# Reshaping a minibinder against a YCII-related domain

The surface this binder covers, on a YCII-related domain-containing protein from Actinomycetes, combines a helix bearing tryptophan, methionine and aspartate with neighboring strands and loops rich in proline, leucine and glycine. The binder has 74 residues in three helices, and its second helix supplies much of the starting interface.

Target sequence: MKYMLLIHPAPDADPNDFGCTPADWMAFDKAVHEAGIFASGESLQDLVTATTVRVSQTGERTITDGPFAETRELLGGYYVIDVPDLDVALDWAARCPGSRGGGGVEVRPVADYPQG

Starting binder: SAQRLLDRIFRDVARREAKGIDRRQMSNFFFYSLGAFYLRYRREHPGASDEEVEAAMRAAGRRIVREWREALAQ

Here is the predicted structure of the unmutated complex.
């Protein structure tokens, strides 16, 4: 089953502690790949460069930069992992550097309905 | 929006400072760190102009890429 790990920056981070080190992030990324659970490598850059299209009732197209809705929470990154169940996904989320230092890792199941 | 500002800074700083670096691997560290910096900076400097915020964030972004590069050299 696939789960999205949504990484949220800490709004009240200690100014002397950015949370985790680059080495912590490198180690986590390596662990996810070595375990064979890495399902998607989409960078946050791909999410923030999204373009939204709206079409009026008269068929007029409006194109704006960005996702459909502007969120008030920042997304510091994400993973999609393929693991047996939620308990395993929560274990991986707890290992993610983003779960420390006042930040958080939100775990959501991916609604993936096979088309046959 | 703040998310688009983070993305623009990442693209600009990565283009200049991160040659030879796997951007996918660095990106979670970068956006997490710069996002935290942005939230703290805006709280501590509520009167700062958009230009002042962007300049501070670009400087922070360059430091973040430097930290990543230094860790790769270890």
């Amino acid at each position: 089953m696939k789960y999205m790990l949504l990484i949220h920056p800490a709004p009240d981070a200690d100014p002397n502690d950015f949370g985790c080190t680059p080495a912590d992030w490198m180690a986590f990324d390596k662990a996810v790949h070595e375990a064979g659970i890495f399902a998607s490598g989409e960078s946050l850059q791909d999410l923030v460069t999204a373009t939204t299209v709206r079409v009026s009732q008269t068929g007029e197209r409006t194109i704006t930069d960005g996702p459909f809705a502007e969120t008030r929470e920042l997304l510091g990154g994400y993973y999609v992992i393929d693991v047996p169940d939620l308990d395993v996904a929560l274990d991986w989320a707890a290992r993610c550097p983003g779960s420390r230092g006042g930040g958080g890792v939100e775990v959501r199941p991916v609604a993936d309905y096979p088309q046959g | 929006s703040a998310q688009r500002l983070l993305d623009r800074i990442f693209r600009d700083v990565a283009r200049r400072e991160a040659k030879g670096i796997d951007r996918r691997q660095m990106s979670n560290f970068f956006f997490y760190s710069l996002g935290a910096f942005y939230l703290r900076y805006r709280r501590e400097h509520p009167g700062a102009s958009d230009e002042e915020v962007e300049a501070a964030m670009r400087a922070a972004g360059r430091r973040i890429v430097r930290e990543w590069r230094e860790a790769l050299a270890q």

All structures and effects on binding described here are computed predictions, not laboratory measurements. Each design is built on the template, meaning the best binder so far, and compared with it. Residues belong to the binder unless labeled as the target's.

## 1. F31Y/R40K/W68I

Benchmarked against the starting template, F31Y/R40K/W68I ranks far lower for predicted binding. In the template, F31 rests against target L44 and G76, R40 meets target P15, and W68 covers target P22, W25 and M26. The variant cannot be placed reliably, so its contacts are unknown. Isoleucine may be too small to replace the broad tryptophan ring, though either other change could contribute.

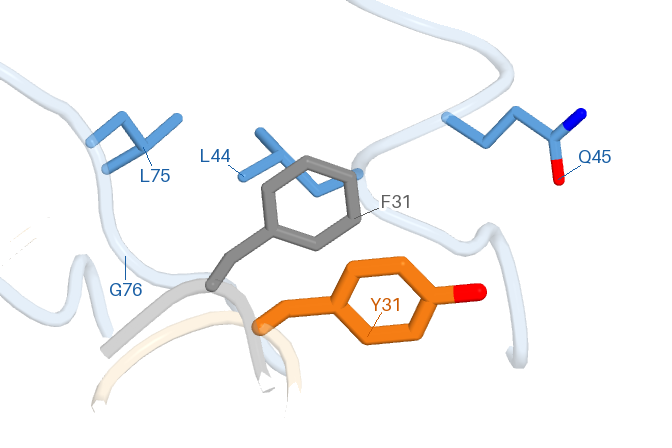
F31Y, overlaid on the template's pose, with the old side chain gray, the new one orange, and target L44, Q45, L75 and G76 blue. The close-ups each come from a single predicted structure, whose polar contacts are dashed; some don't hold up in repeat predictions, and the text doesn't count them.

## 2. S1N/S27T/A71G

Introducing S1N/S27T/A71G is expected to lower binding sharply. S1 has no lasting contact, S27 grazes target G76, and A71 sits against target P22 and M26. No dependable complex emerges after the changes. Glycine removes a contacting methyl group, and both glycine and threonine tend to weaken helices, which could explain the loss.

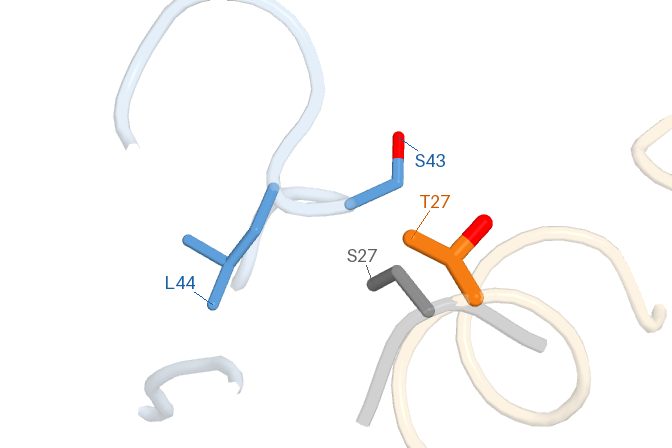
S27T beside target S43 and L44.

## 3. R24H/E67I

In silico, the affinity of R24H/E67I declines relative to the template. R24 forms a salt bridge with target D29, while E67 only brushes target P22. The variant's placement is uncertain, but histidine, shorter and mostly neutral, is probably a poor substitute in that charge pair.

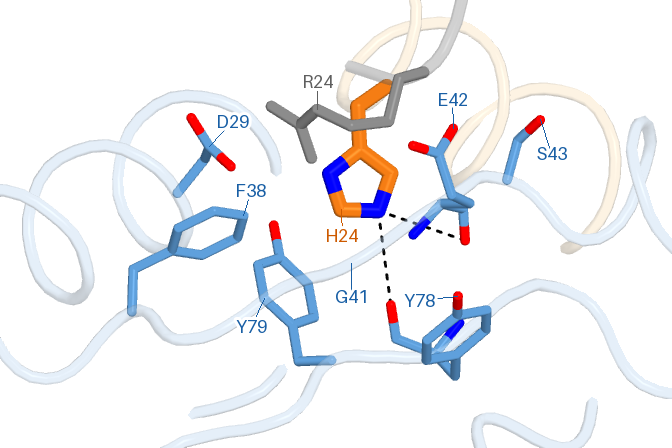
R24H with target D29, F38, G41 and their neighbors.

## 4. D7S/Y32L

The predicted binding verdict on D7S/Y32L is much worse. D7 touches target V48. Y32 nestles among target I7, H8, P9, W25 and G98, and hydrogen bonds to the backbone of target G76 and R100. Leucine keeps the hydrophobic character but lacks the flat ring and hydroxyl, a possible reason why no convincing binding arrangement is found.

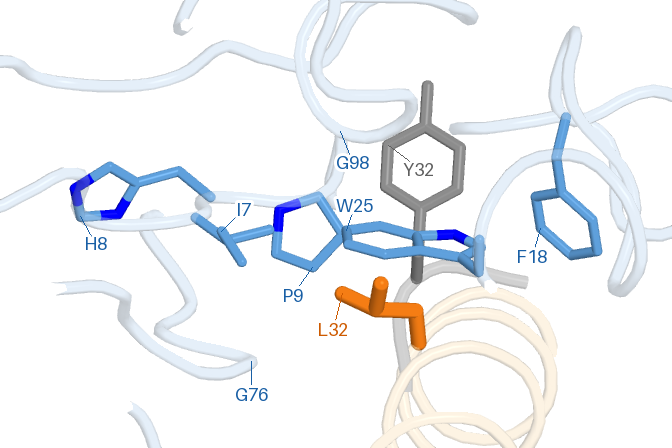
Y32L among target I7, H8, P9, W25 and G98.

## 5. Q3I/Y32Q/W68Q

As modelled, Q3I/Y32Q/W68Q greatly destabilizes the complex. Q3 lies against target V48, L74 and L75 and hydrogen bonds to the backbone of the last, which an isoleucine side chain cannot do. Meanwhile, two aromatic rings that contact target W25 become flexible, polar glutamines. Several anchors probably weaken together, and the variant has no trustworthy placement.

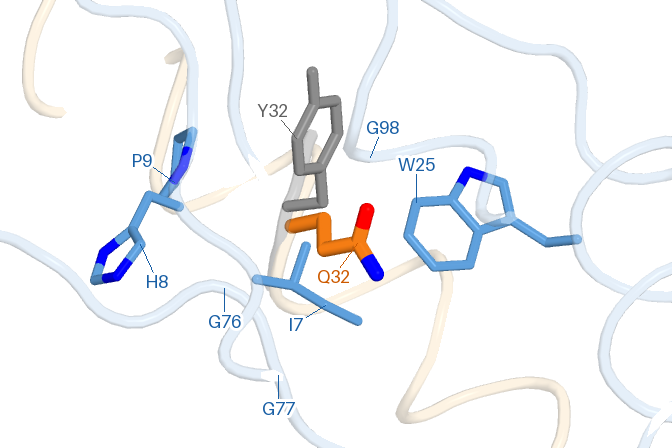
Y32Q, overlaid on the template's pose, near target I7, P9, W25 and G98.

## 6. R24Y/R40I

The computed affinity of R24Y/R40I decreases steeply. The arginines it replaces contact target D29 and P15, respectively, and the new contacts are unresolved. Like histidine earlier, tyrosine offers no dependable positive charge at position 24. Losing two positive charges may be especially costly against this acidic target.

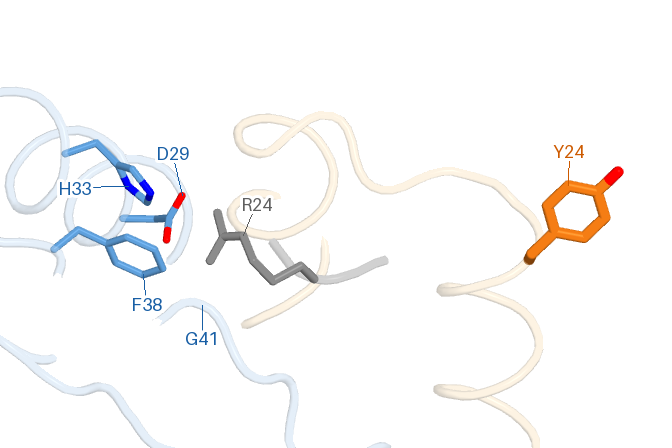
R24Y, overlaid on the template's pose, with target D29, H33, F38 and G41.

## 7. L39M/E67I

Compared with the template, L39M/E67I ranks far lower for predicted binding. L39 spans target P11 and L74, and E67 lies at the fringe near target P22. The variant does not settle into a clear position, and these contacts do not readily explain so large a drop. E67I also appears in design 3, but is never tested alone.

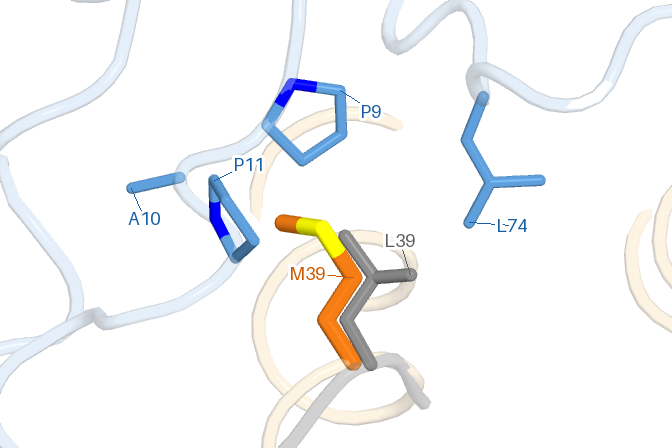
L39M, overlaid on the template's pose, beside target P9, A10, P11 and L74.

## 8. L6W/A71W

Introducing L6W/A71W is predicted to weaken binding greatly. L6 leans on target L74, and the small A71 fits against target P22 and M26. Tryptophan offers more hydrophobic surface but needs room for it. Crowding is a reasonable guess, although there is no reliable model of the variant complex to confirm it.

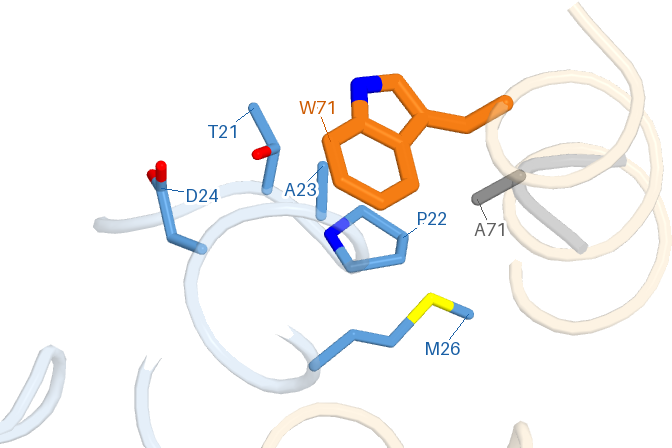
A71W, overlaid on the template's pose, near target P22, A23 and M26.

## 9. Y38V/L39F

In silico, the affinity of Y38V/L39F falls far below the template's. Both original residues contact target L74, and L39 also reaches target P11. Shrinking one while enlarging the other may spoil their shared fit against these loops. How the variant would sit remains unclear.

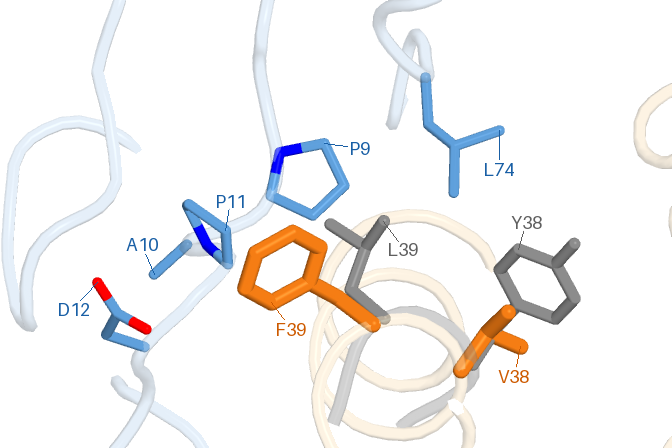
Y38V/L39F, overlaid on the template's pose, with target P9, P11, D12 and L74.

## 10. Y32F/W68V

For Y32F/W68V, the computed verdict is much poorer binding. Phenylalanine keeps the ring at position 32 but drops the hydroxyl, the likely partner of the target R100 backbone. Valine removes most of the side chain covering target P22, W25 and M26. No credible complex results, as with both earlier designs replacing W68, which casts suspicion on that loss. The starting binder is still the template.

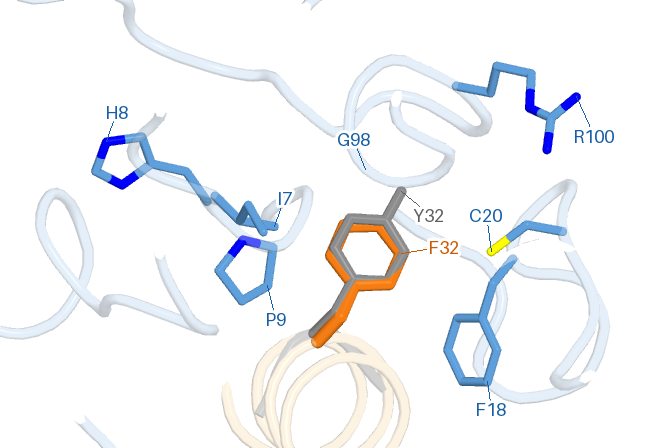
Y32F among target I7, P9, F18, C20 and R100.

## 11. F29W/Y32F

In the model, F29W/Y32F stabilizes the complex and becomes the template. W29 keeps the contacts F29 makes with target T21, P22 and W25. F32 gives up the hydrogen bond to target R100, retains its other contacts and adds target F18 and C20. A36 now meets target F18 too.

Removing the hydroxyl may let nonpolar target side chains close around the ring, although the larger W29 could share the credit. Since Y32F is compatible with a gain here, W68V looks the likelier cause of the drop in design 10.

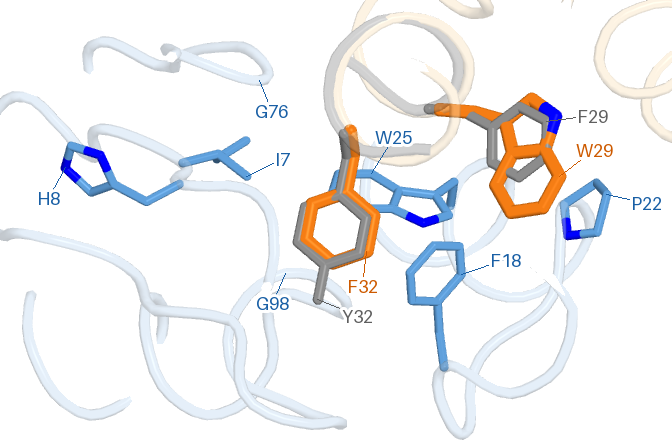
F29W/Y32F with target I7, F18, P22, W25 and G98.

## 12. A2I/F32Y

The predicted affinity of A2I/F32Y decreases. I2 turns a glancing contact with target L74 into a fuller one. The restored Y32, however, loses target F18 and C20 without recovering its hydrogen bond to target R100. This supports a preference for phenylalanine, though A2I prevents a clean comparison. The template keeps A2 and F32.

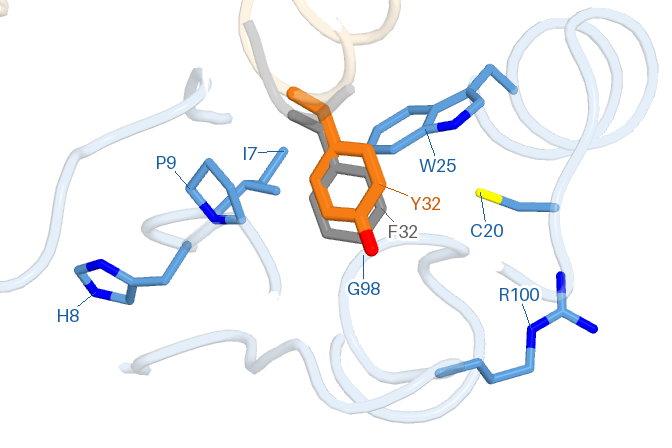
F32Y among target I7, P9, C20, W25 and R100.

## 13. F31I/G35Y

Set against the template, F31I/G35Y ranks far lower for modelled binding. F31 lies against target L44 and G76, while G35 skims target P9 and L74. A glycine already this close to the target may leave no space for tyrosine, and isoleucine also reshapes the contact at position 31. The variant's own contacts cannot be assigned.

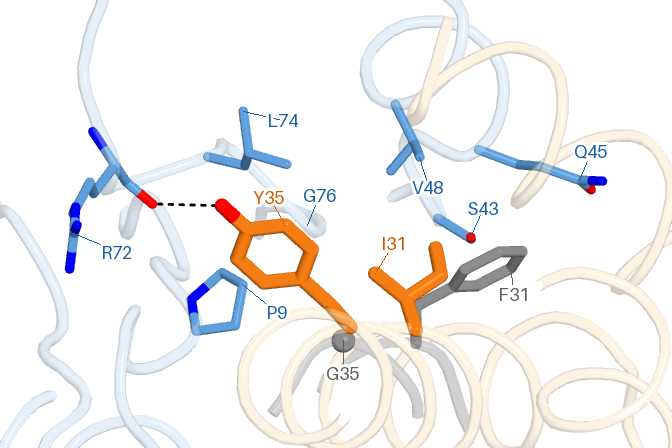
F31I/G35Y near target P9, Q45, L74 and G76.

## 14. R24E/Q25Y/N28M

Introducing R24E/Q25Y/N28M is expected to cut binding severely. R24 pairs with target D29 and touches target G41, and Q25 also meets target D29. N28 fits against target I7 and W25 while hydrogen bonding to the target Y78 backbone. Glutamate would bring like charges together, and methionine cannot reproduce the amide's bond. Either could explain why no reliable placement emerges.

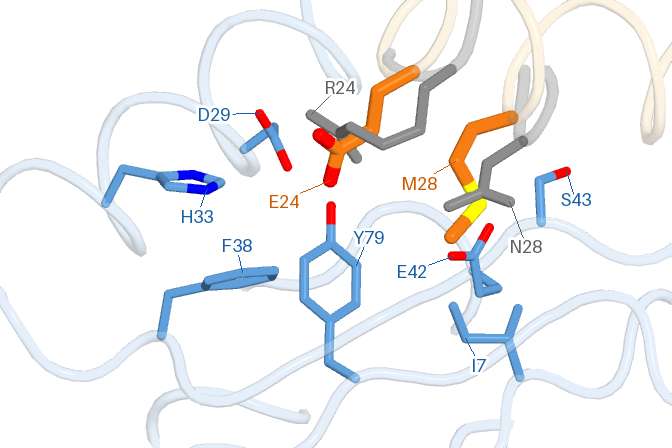
R24E/N28M with target I7, D29, F38 and Y79.

## 15. L6Y/R11P

In silico, the affinity of L6Y/R11P drops far below that of the template. L6 contacts target L74, whereas R11 hardly reaches target Q45. The variant's binding geometry is undetermined. Proline lacks the backbone hydrogen that a helix needs, so it may disrupt the first helix even from a peripheral position, and tyrosine may fit poorly at position 6.

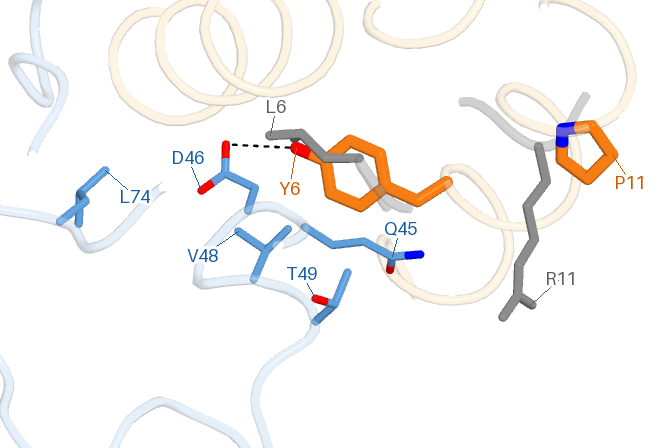
L6Y/R11P beside target Q45, V48 and L74.

## 16. R24T/A36I

The modelled verdict on R24T/A36I is much weaker binding. Threonine cannot maintain the salt bridge from position 24 to target D29. Isoleucine adds branched bulk where A36 approaches target F18. With no secure placement for the variant, lost charge and crowding both remain plausible causes.

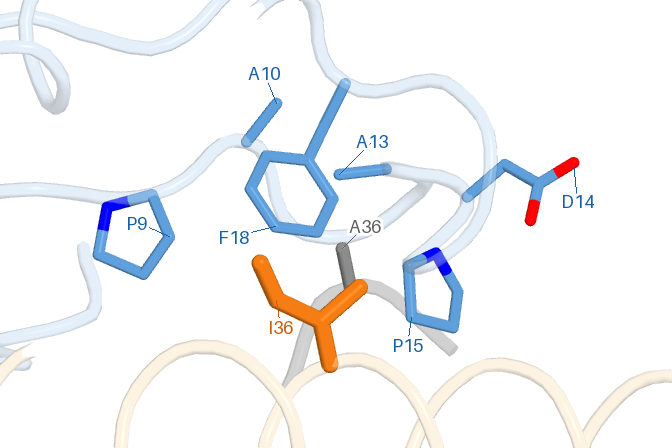
A36I near target P9, A10, P15 and F18.

## 17. N28W/R40H

By prediction, N28W/R40H strongly destabilizes the complex. N28 bonds to the target Y78 backbone in a spot probably too tight for tryptophan. In this template, R40 touches target P15 and forms a salt bridge with target D14, which histidine is unlikely to preserve. The new contacts are uncertain, and design 11 remains the template.

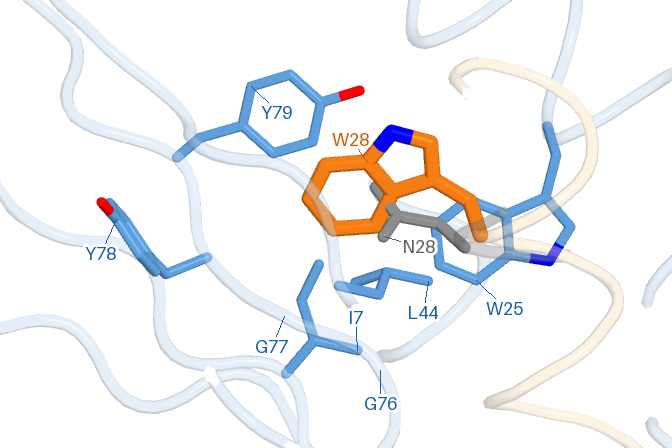
N28W among target I7, W25, G77 and Y78.

## 18. A14T/F31H/S33A

The computed affinity of A14T/F31H/S33A increases, and all three changes enter the template. Position 14 makes no persistent contact before or after, and position 33 stays in marginal contact with target F18. H31 keeps target G76 but loses target L44. Elsewhere, L6 and L39 gain target L75, while F32 loses its backbone hydrogen bond to target G76.

These mixed shifts do not clearly explain the gain. Alanine may steady the second helix, or histidine may let it settle differently.

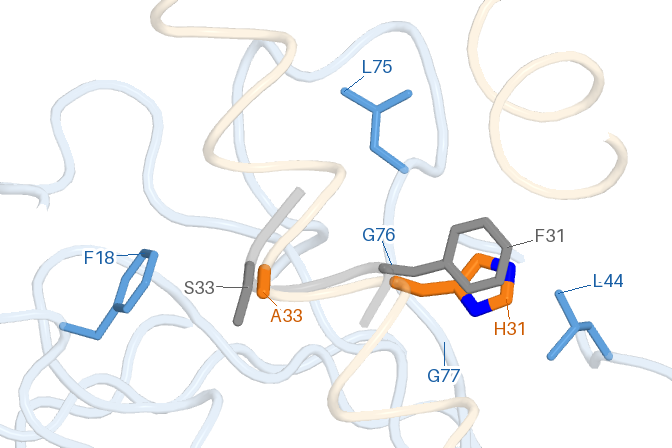
F31H/S33A with target F18, L44, L75 and G76.

## 19. A36S/L72E

Benchmarked against the template, A36S/L72E ranks higher for predicted binding and is kept. S36 preserves the contact with target F18, adds target A10 and hydrogen bonds to that residue's backbone. E72 touches target M26 as leucine does. F32 also gains target A10, and L39 gains target P9.

Serine adds a bonding group with little bulk, an appealing explanation, though glutamate may also suit the end of the third helix.

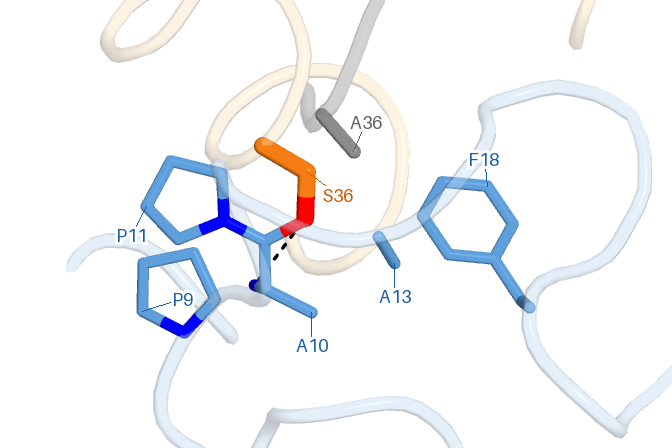
A36S beside target P9, A10, P11, A13 and F18.

## What this target wants from a binder

Design 19 is the best overall, with predicted binding far better than the start. It carries A14T/F29W/F31H/Y32F/S33A/A36S/L72E, and its interface is modelled with confidence.

Final binder: SAQRLLDRIFRDVTRREAKGIDRRQMSNWFHFALGSFYLRYRREHPGASDEEVEAAMRAAGRRIVREWREAEAQ

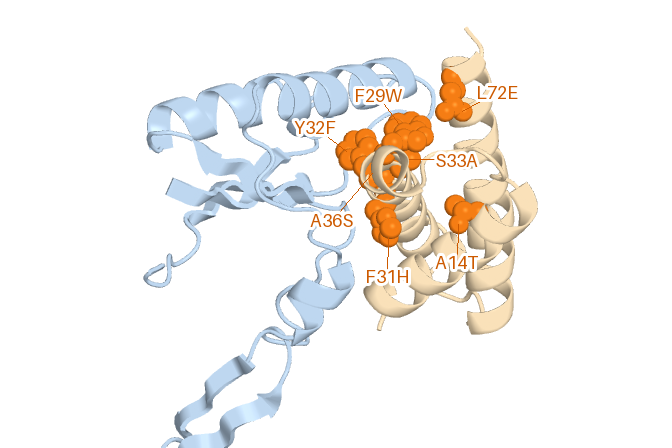
The final complex, with the target pale blue, the binder pale orange and side chains that differ from the start as orange spheres.

Because every design combines changes, preferences at single positions are inferences. The predictions favor an aromatic center on the second helix: phenylalanine at 32 among target I7, P9, A10, F18, W25 and G98, and tryptophan at 29 against target F18, P22 and W25. Histidine is accepted at 31, beside target G76. On one flank, a large W68 and a small A71 cover the target helix around P22. On the other, Q3, L6 and L39 gather around target L75.

Around this center, the favored polar groups have specific partners. Compact N28 and S36 bond to the backbone of target Y78 and A10, respectively. R24 pairs with target D29, R40 lies along target P11 and P15, and R43, which is never varied, pairs with target D12.

The predictions disfavor designs that replace R24 or R40, shrink W68, remove the ring at 32 or put proline within the first helix. They also argue against bulky side chains at 28, 35, 36 and 71, where the target appears to want a close approach by small residues.